Scientist: How does a small protein grip a surface where prolines and aromatic rings lie among charged side chains? That is the problem at this site on a Sphingomonas L,D-transpeptidase family protein.

The target sequence is MKKILTAGFGLLLASCATAPVQRAPIVDVPVVVINPLTMAAEREAALKFGSTAIRPGEYRMLPAAAIPKNGPVSILVSLRNQKTYVYKSGVLVAMSTSSHGTADHPTDPGKWTILQKKPFHRSNKYSNAPMPFMQRLDKWGRAFHAGVVPGYPASHGCIRLPAPMAKALYGMTKIGDVVEIEA

The starting binder, a 72-residue miniprotein, is PPEVVGSGGSLPDLALLQLERLLESEASPSELRRFLNDFLAEHDVTPAERETIRELFRFAEKYVREEQHHHQ

The predicted pose of the binder on its target:
Amino acid sequence: MKKILTAGFGLLLASCATAPVQRAPIVDVPVVVINPLTMAAEREAALKFGSTAIRPGEYRMLPAAAIPKNGPVSILVSLRNQKTYVYKSGVLVAMSTSSHGTADHPTDPGKWTILQKKPFHRSNKYSNAPMPFMQRLDKWGRAFHAGVVPGYPASHGCIRLPAPMAKALYGMTKIGDVVEIEA
Amino acid sequence: PPEVVGSGGSLPDLALLQLERLLESEASPSELRRFLNDFLAEHDVTPAERETIRELFRFAEKYVREEQHHHQ
């Protein structure tokens, strides 16, 4: 049965392999939406860190001597990957896990900038949670800050980073630095 | 060789979780300082971890002192 090239009639379907039309529906398979920034970040991270597989609460950072001394900082947040990537002078210098907003309190994709920085802030809206190393992105109070990164979206819209990573990022950035948030 | 600087459940993140609980229970500045000292005595922290944990508690203590001042 199997050796008969059941495939044989799958071979007629394989004769369809030279033919046509039924493969058009296969062509209609939804293309995975690829975010080129996230793909480039993952590729560069794999080269620099050996692997992009990190567990919730983990991060990777270049040693200080390897981080460009001058130039702008930019940040990419991948909601799909639950990761935040940090660039200095266009060079990837850190990759971290992050936890963003739940479905009920989403973190919105888009291009943002750092509007405000406070070493410590306490949210008046959501259980008075401490927001160490807070960096505000919008007028509604969504921000980077140190917080628990449990491996799933758990915030009310803020982007939580592991505390050492949040501190490091806070020390690198300035008001006006660009933040891209991708789905 | 990859540069691994941290992992899940790190001591600064554990300290932050405990700080959240202390603030929820309205811990005083002296209670925050006491907890910090006990935490640093109980755990074998690196110098970088120690600095991060001390910063977290210092900023929180300052916030609580300022909050208490405004409530008078």

Colleague: It has to cover the nonpolar patches without stranding charges away from water. The structures and outcomes here are all computed, and none is measured. Each variant is compared with the template, the best binder so far, beginning with that starting sequence.

Scientist: What happens with L16S and A60I together?

Colleague: Predicted affinity decreases sharply. In the template, Leu16 on the binder's first helix lies against the target's Pro132, Ala146 and Gly147, while Ala60 on the third helix meets its Phe120. The variant cannot be placed reliably. Serine may remove needed nonpolar surface, or isoleucine may crowd the ring, but the two cannot be separated.

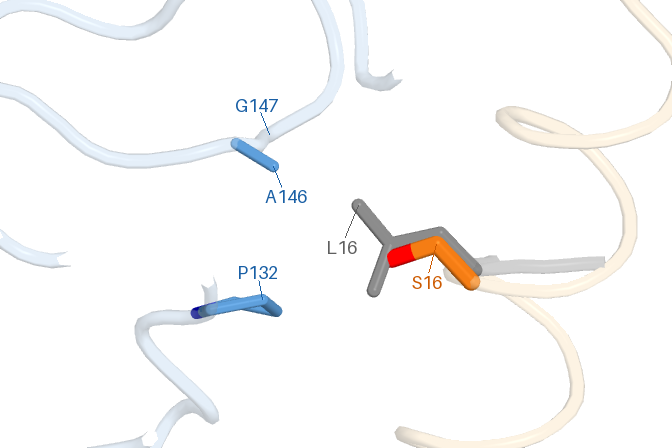
L16S is overlaid on the template's pose, with the old side chain gray, the new one orange, and target Pro132, Ala146 and Gly147 blue. Here and below, any dashes link polar atoms that lie close in one sampled model; the text counts only contacts that most of the models share.

Scientist: And L23M, on the first helix?

Colleague: Predicted binding is stronger, and this becomes the template. Leucine touches the target's Pro130. Methionine also reaches Phe120 and Arg122, and a backbone hydrogen bond forms with Arg122. A longer, flexible chain seems suited to spanning these residues.

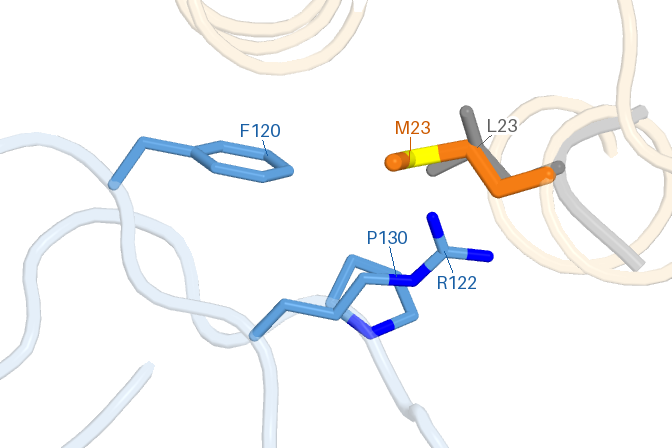
L23M is shown with target Phe120, Arg122 and Pro130.

Scientist: What about E20Y, on the same helix?

Colleague: Computed binding goes down, so Glu20 stays. Both side chains rest on the target's Pro130, and tyrosine adds a hydrogen bond to its Ala146 backbone. Those contacts do not explain the loss.

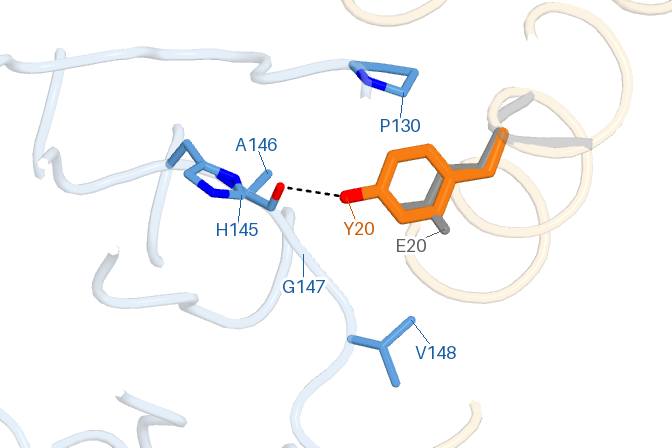
E20Y appears beside target Pro130, Ala146 and Gly147.

Scientist: How does A60M fare?

Colleague: The predicted effect is negative. Methionine keeps alanine's contact with the target's Phe120 and adds Pro130. However, binder Leu16 loses Pro132, and Met23 loses its hydrogen bond to Arg122. The extra bulk may displace the first helix, and alanine stays.

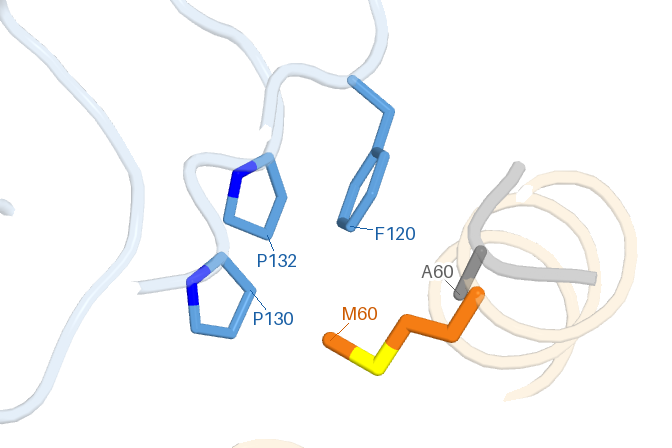
A60M is shown with target Phe120, Pro130 and Pro132.

Scientist: And T52V, on the third helix?

Colleague: Predicted affinity is about the same, so the template stands. Threonine touches the target's Lys167. Valine, with a methyl in place of the hydroxyl, also meets Ala163 and Pro164, to no clear benefit.

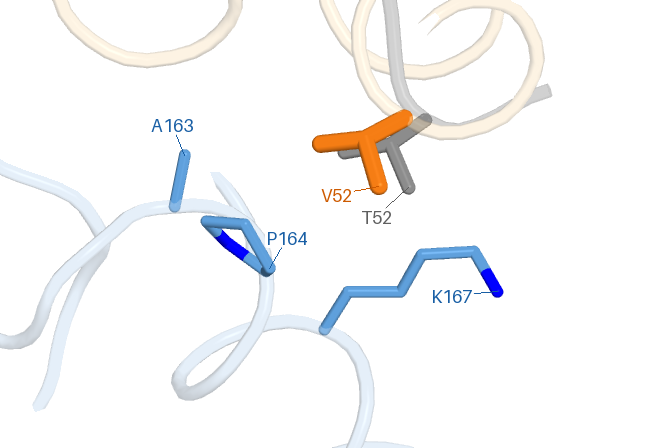
T52V sits near target Ala163, Pro164 and Lys167.

Scientist: What does M23Y do?

Colleague: Predicted binding is much weaker. Tyrosine keeps the target's Arg122 and Pro130, but loses methionine's contact with Phe120 and the backbone hydrogen bond. A rigid ring probably cannot follow the same path, so Met23 remains.

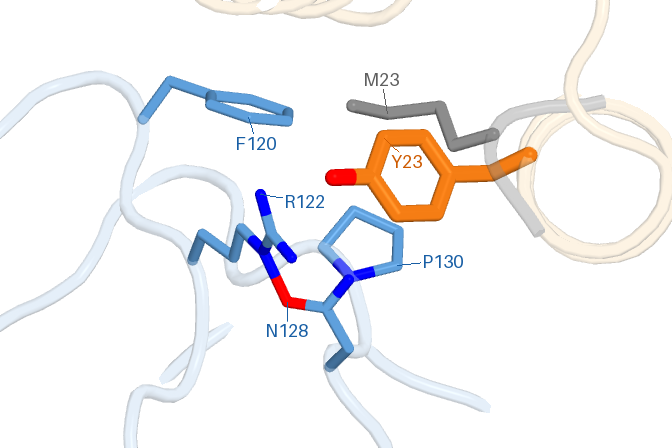
M23Y is drawn with target Phe120, Arg122 and Pro130.

Scientist: What about F59N, on the third helix?

Colleague: Predicted affinity increases, giving a new template. Phenylalanine touches the target's Pro119, Phe120 and Phe133, whereas asparagine keeps only Pro119. Meanwhile binder Glu55 gains Phe133 and Tyr63 gains His121. The smaller side chain may let its neighbors settle closer.

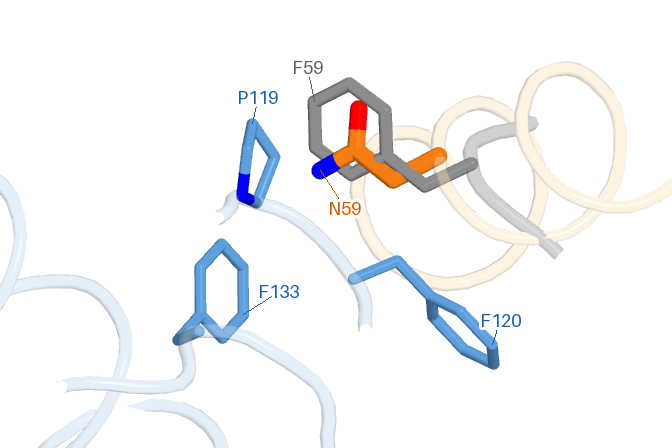
F59N is shown with target Pro119, Phe120 and Phe133.

Scientist: And E20A?

Colleague: Computed binding goes down steeply, and the variant has no dependable placement on the target. Glu20, which is retained, lies against the target's Pro130. Its length or charge may matter, though that contact alone hardly explains such a loss.

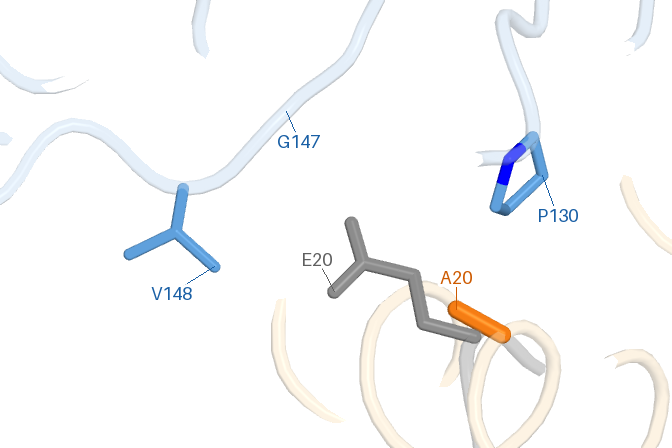
E20A is overlaid on the template's pose near target Pro130, Gly147 and Val148.

Scientist: How do E26T and E55Y fare together?

Colleague: The predicted effect is strongly negative, and neither is kept. In a binder loop, Glu26 forms a salt bridge with the target's Arg122, while threonine makes no lasting contact. On the third helix, tyrosine keeps Glu55's contact with Phe133 and adds Pro119, but gives up Lys167 and its salt bridge. Binder Glu67 and Glu51 pick up bridges to Arg122 and Lys167, evidently without compensating. Either mutation could be responsible.

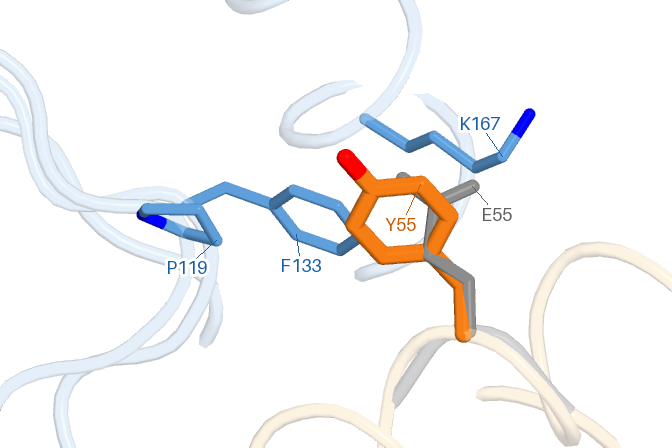
E55Y appears with target Pro119, Phe133 and Lys167.

Scientist: What about V4I, in the binder's strand?

Colleague: Predicted binding is essentially unchanged, so valine stays. Both residues touch the target's Met61 and pair with it backbone to backbone, a bond that needs no particular side chain. Isoleucine also reaches Pro63, with no evident gain.

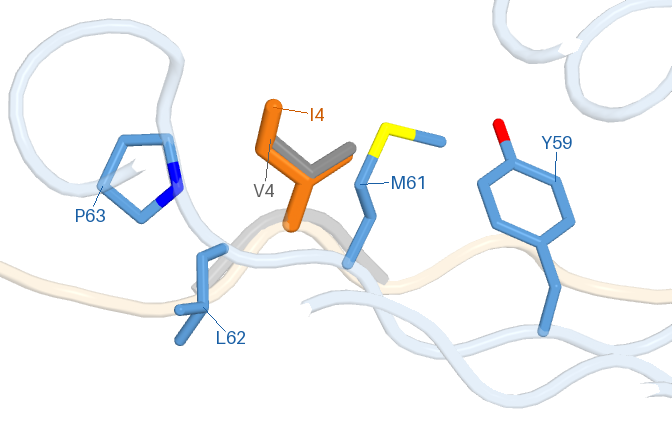
V4I is shown with target Met61 and Pro63.

Scientist: And L56M, on the third helix?

Colleague: Computed binding holds about level, and leucine stays. Methionine preserves the contacts with the target's Pro132 and Phe133 and adds Ala163. Binder Glu67 gains a salt bridge to Arg122, while Glu55 loses its close fit against Lys167. Either nonpolar chain seems to serve.

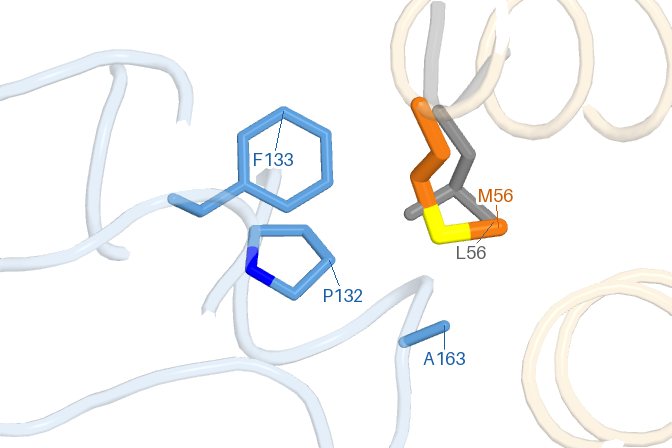
L56M lies by target Pro132, Phe133 and Ala163.

Scientist: What happens with N59Y and A60W?

Colleague: Predicted affinity decreases greatly, leaving the template as it is. Asn59 and Ala60 sit against the target's Pro119 and Phe120 respectively, but the variant finds no trustworthy pose. Adjacent large rings plausibly overfill this space, although neither is examined alone.

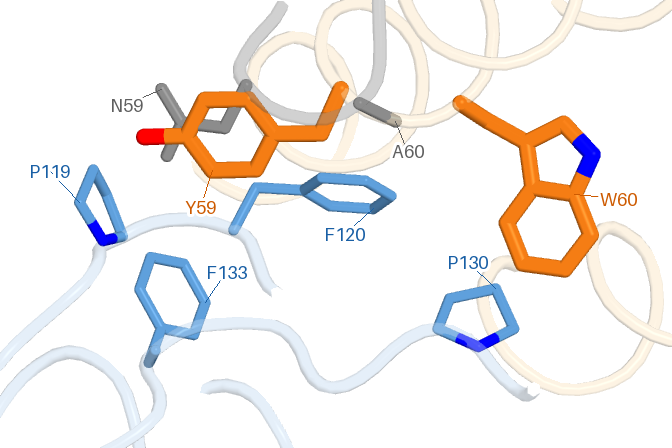
N59Y and A60W are drawn with target Pro119, Phe120 and Phe133.

Scientist: And E20V with N59M?

Colleague: Predicted binding is weaker, so both are dropped. Valine touches the target's Pro130 as glutamate does. Methionine extends beyond Pro119 to Phe120 and Phe133, while binder Tyr63 loses His121. That resembles the arrangement with Phe59 and suggests crowding, but replacing Glu20 could equally be the cause.

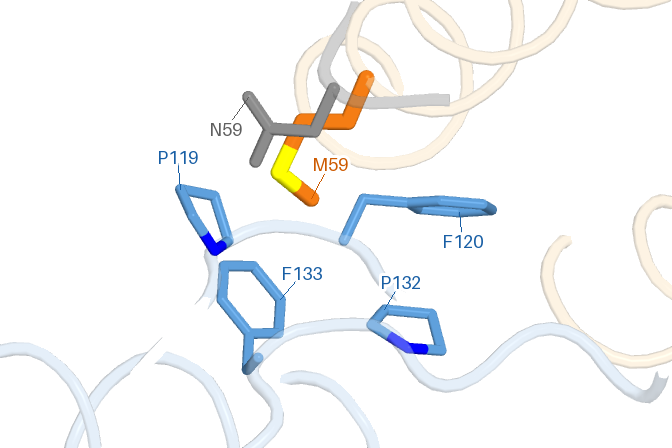
N59M is shown with target Pro119, Phe120 and Phe133.

Scientist: What about E3I and P12N?

Colleague: Computed binding goes up, and both enter the template. Near the binder's N-terminus, isoleucine keeps glutamate's contact with the target's Phe49 and adds Arg60, whose stem offers nonpolar surface. On the first helix, Pro12 rests on Pro164, whereas asparagine only grazes it and Ala163.

Elsewhere, binder Pro1 gains Pro63, Ser7 gains Glu58, and Gly8 pairs with the Gly57 backbone. Binder Asp13 and Met23 lose their hydrogen bonds to Ala163 and Arg122, and Leu16 loses Pro132. Better seating of the strand may outweigh those losses, but neither mutation can take the credit alone.

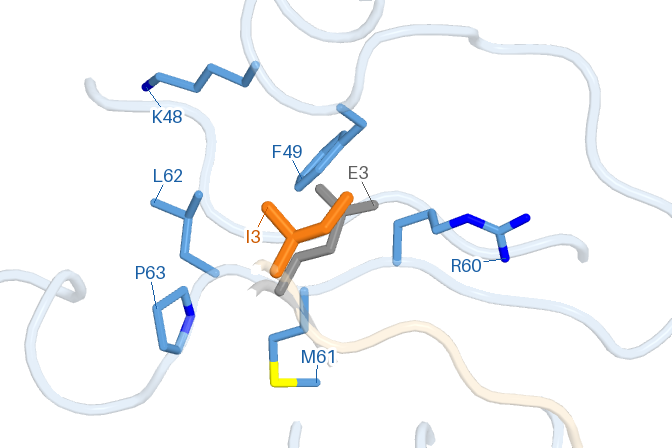
E3I appears beside target Phe49 and Arg60.

Scientist: How do D13N, E51S and T52I fare together?

Colleague: The predicted effect is positive, and the template takes all three. On the first helix, asparagine keeps aspartate's contact with the target's Val148. On the third, serine gives up Glu51's salt bridge and only brushes Lys167, while position 52 shifts from Ala163 to Lys167. Binder Met23 gains Asn128, and Leu56 loses Phe133. Shedding charge beside Val148 or covering the lysine's hydrocarbon stem could help, though the contributions are unresolved.

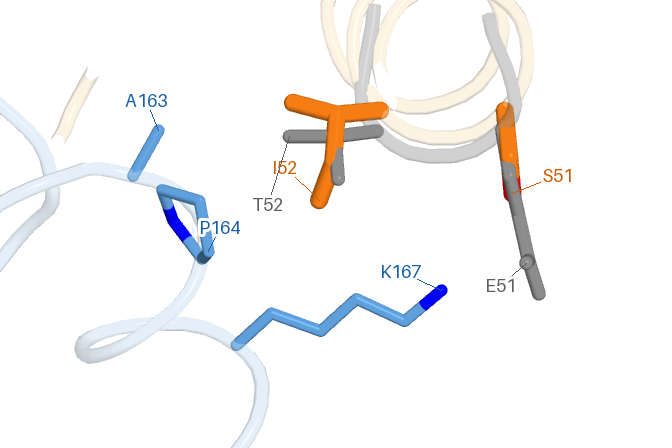
T52I and E51S are shown with target Ala163, Pro164 and Lys167.

Scientist: And V4I, E26D and E55A?

Colleague: Predicted affinity hardly moves, so none is adopted. Ile4 again adds the target's Pro63 while keeping Met61. Asp26 forms a salt bridge with Arg122, whereas Glu26 in this template just skims Asn128. Ala55 keeps Phe133 but loses Lys167 and its salt bridge, and binder Ile52 gains Ala163 and Pro164. Gains and losses may cancel.

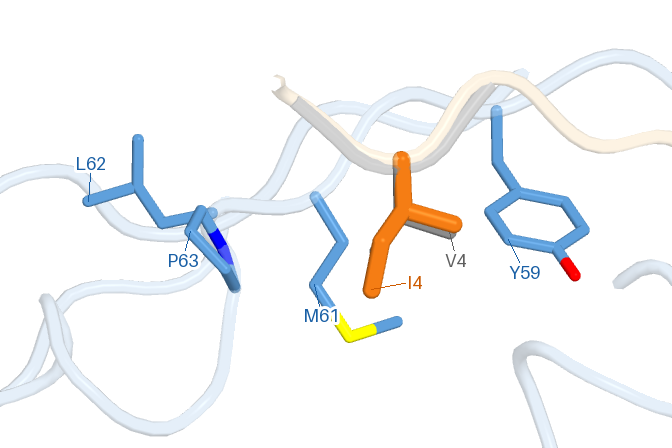
V4I is drawn with target Met61 and Pro63.

Scientist: What about P2D with E55A?

Colleague: The predicted effect is neutral, and the template stands. In the binder's opening loop, proline and aspartate alike make only glancing contact with the target's Pro63. Ala55 again keeps Phe133 and loses Lys167, while binder Ile52 gains Pro164 and Pro1 loses Pro63. Glu55's salt bridge appears dispensable in this setting.

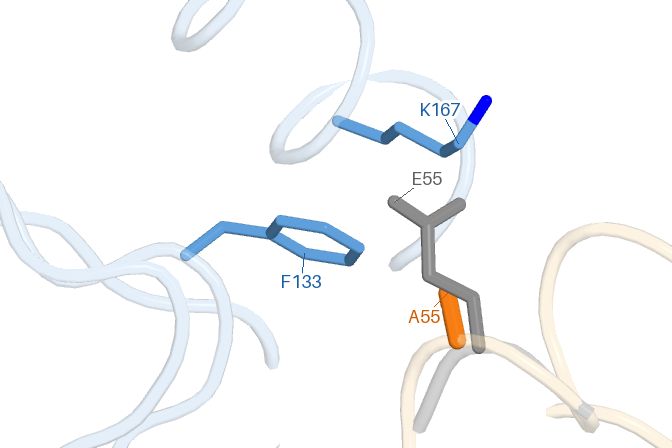
E55A is shown with target Phe133 and Lys167.

Scientist: Which design is best overall?

Colleague: The one carrying E3I, P12N, D13N, L23M, E51S, T52I and F59N. Its predicted binding is much stronger than that of the starting design, and its interface is modelled with confidence.

Its sequence is PPIVVGSGGSLNNLALLQLERLMESEASPSELRRFLNDFLAEHDVTPAERSIIRELFRNAEKYVREEQHHHQ

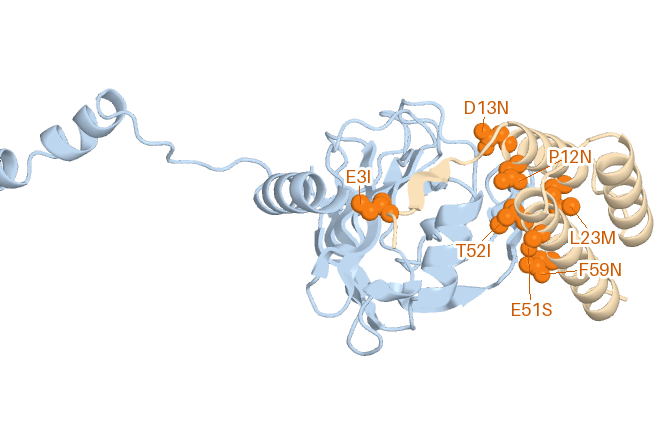
The final complex shows the target in pale blue, the binder in pale orange, and side chains that differ from the start as orange spheres.

Scientist: So what does this target want from a binder?

Colleague: The predictions favor a strand that pairs with the backbone of the target's Gly57, Tyr59 and Met61, with binder Ile3 against Phe49 and Arg60. On the binder's first helix, they favor flexible Met23 spanning the target's Phe120, Arg122, Asn128 and Pro130, and Glu20 beside Pro130. Leu16 covers Ala146 and Gly147, though its importance is never isolated.

On the third helix, they favor a nonpolar chain at 56 against the target's Pro132, compact Asn59, and small Ala60 against Phe120, with binder Tyr63 lying along Phe120, His121 and Arg122. Binder Ile52 against the target's Lys167 and neutral residues at 12, 13 and 51 are supported only in combination.

The changes to avoid are tyrosine at 23, replacing Glu20, and bulk at 59 or 60. Extra contacts or salt bridges do not by themselves mean stronger predicted binding here, and a side chain seems to do best when it leaves its neighbors room to fit.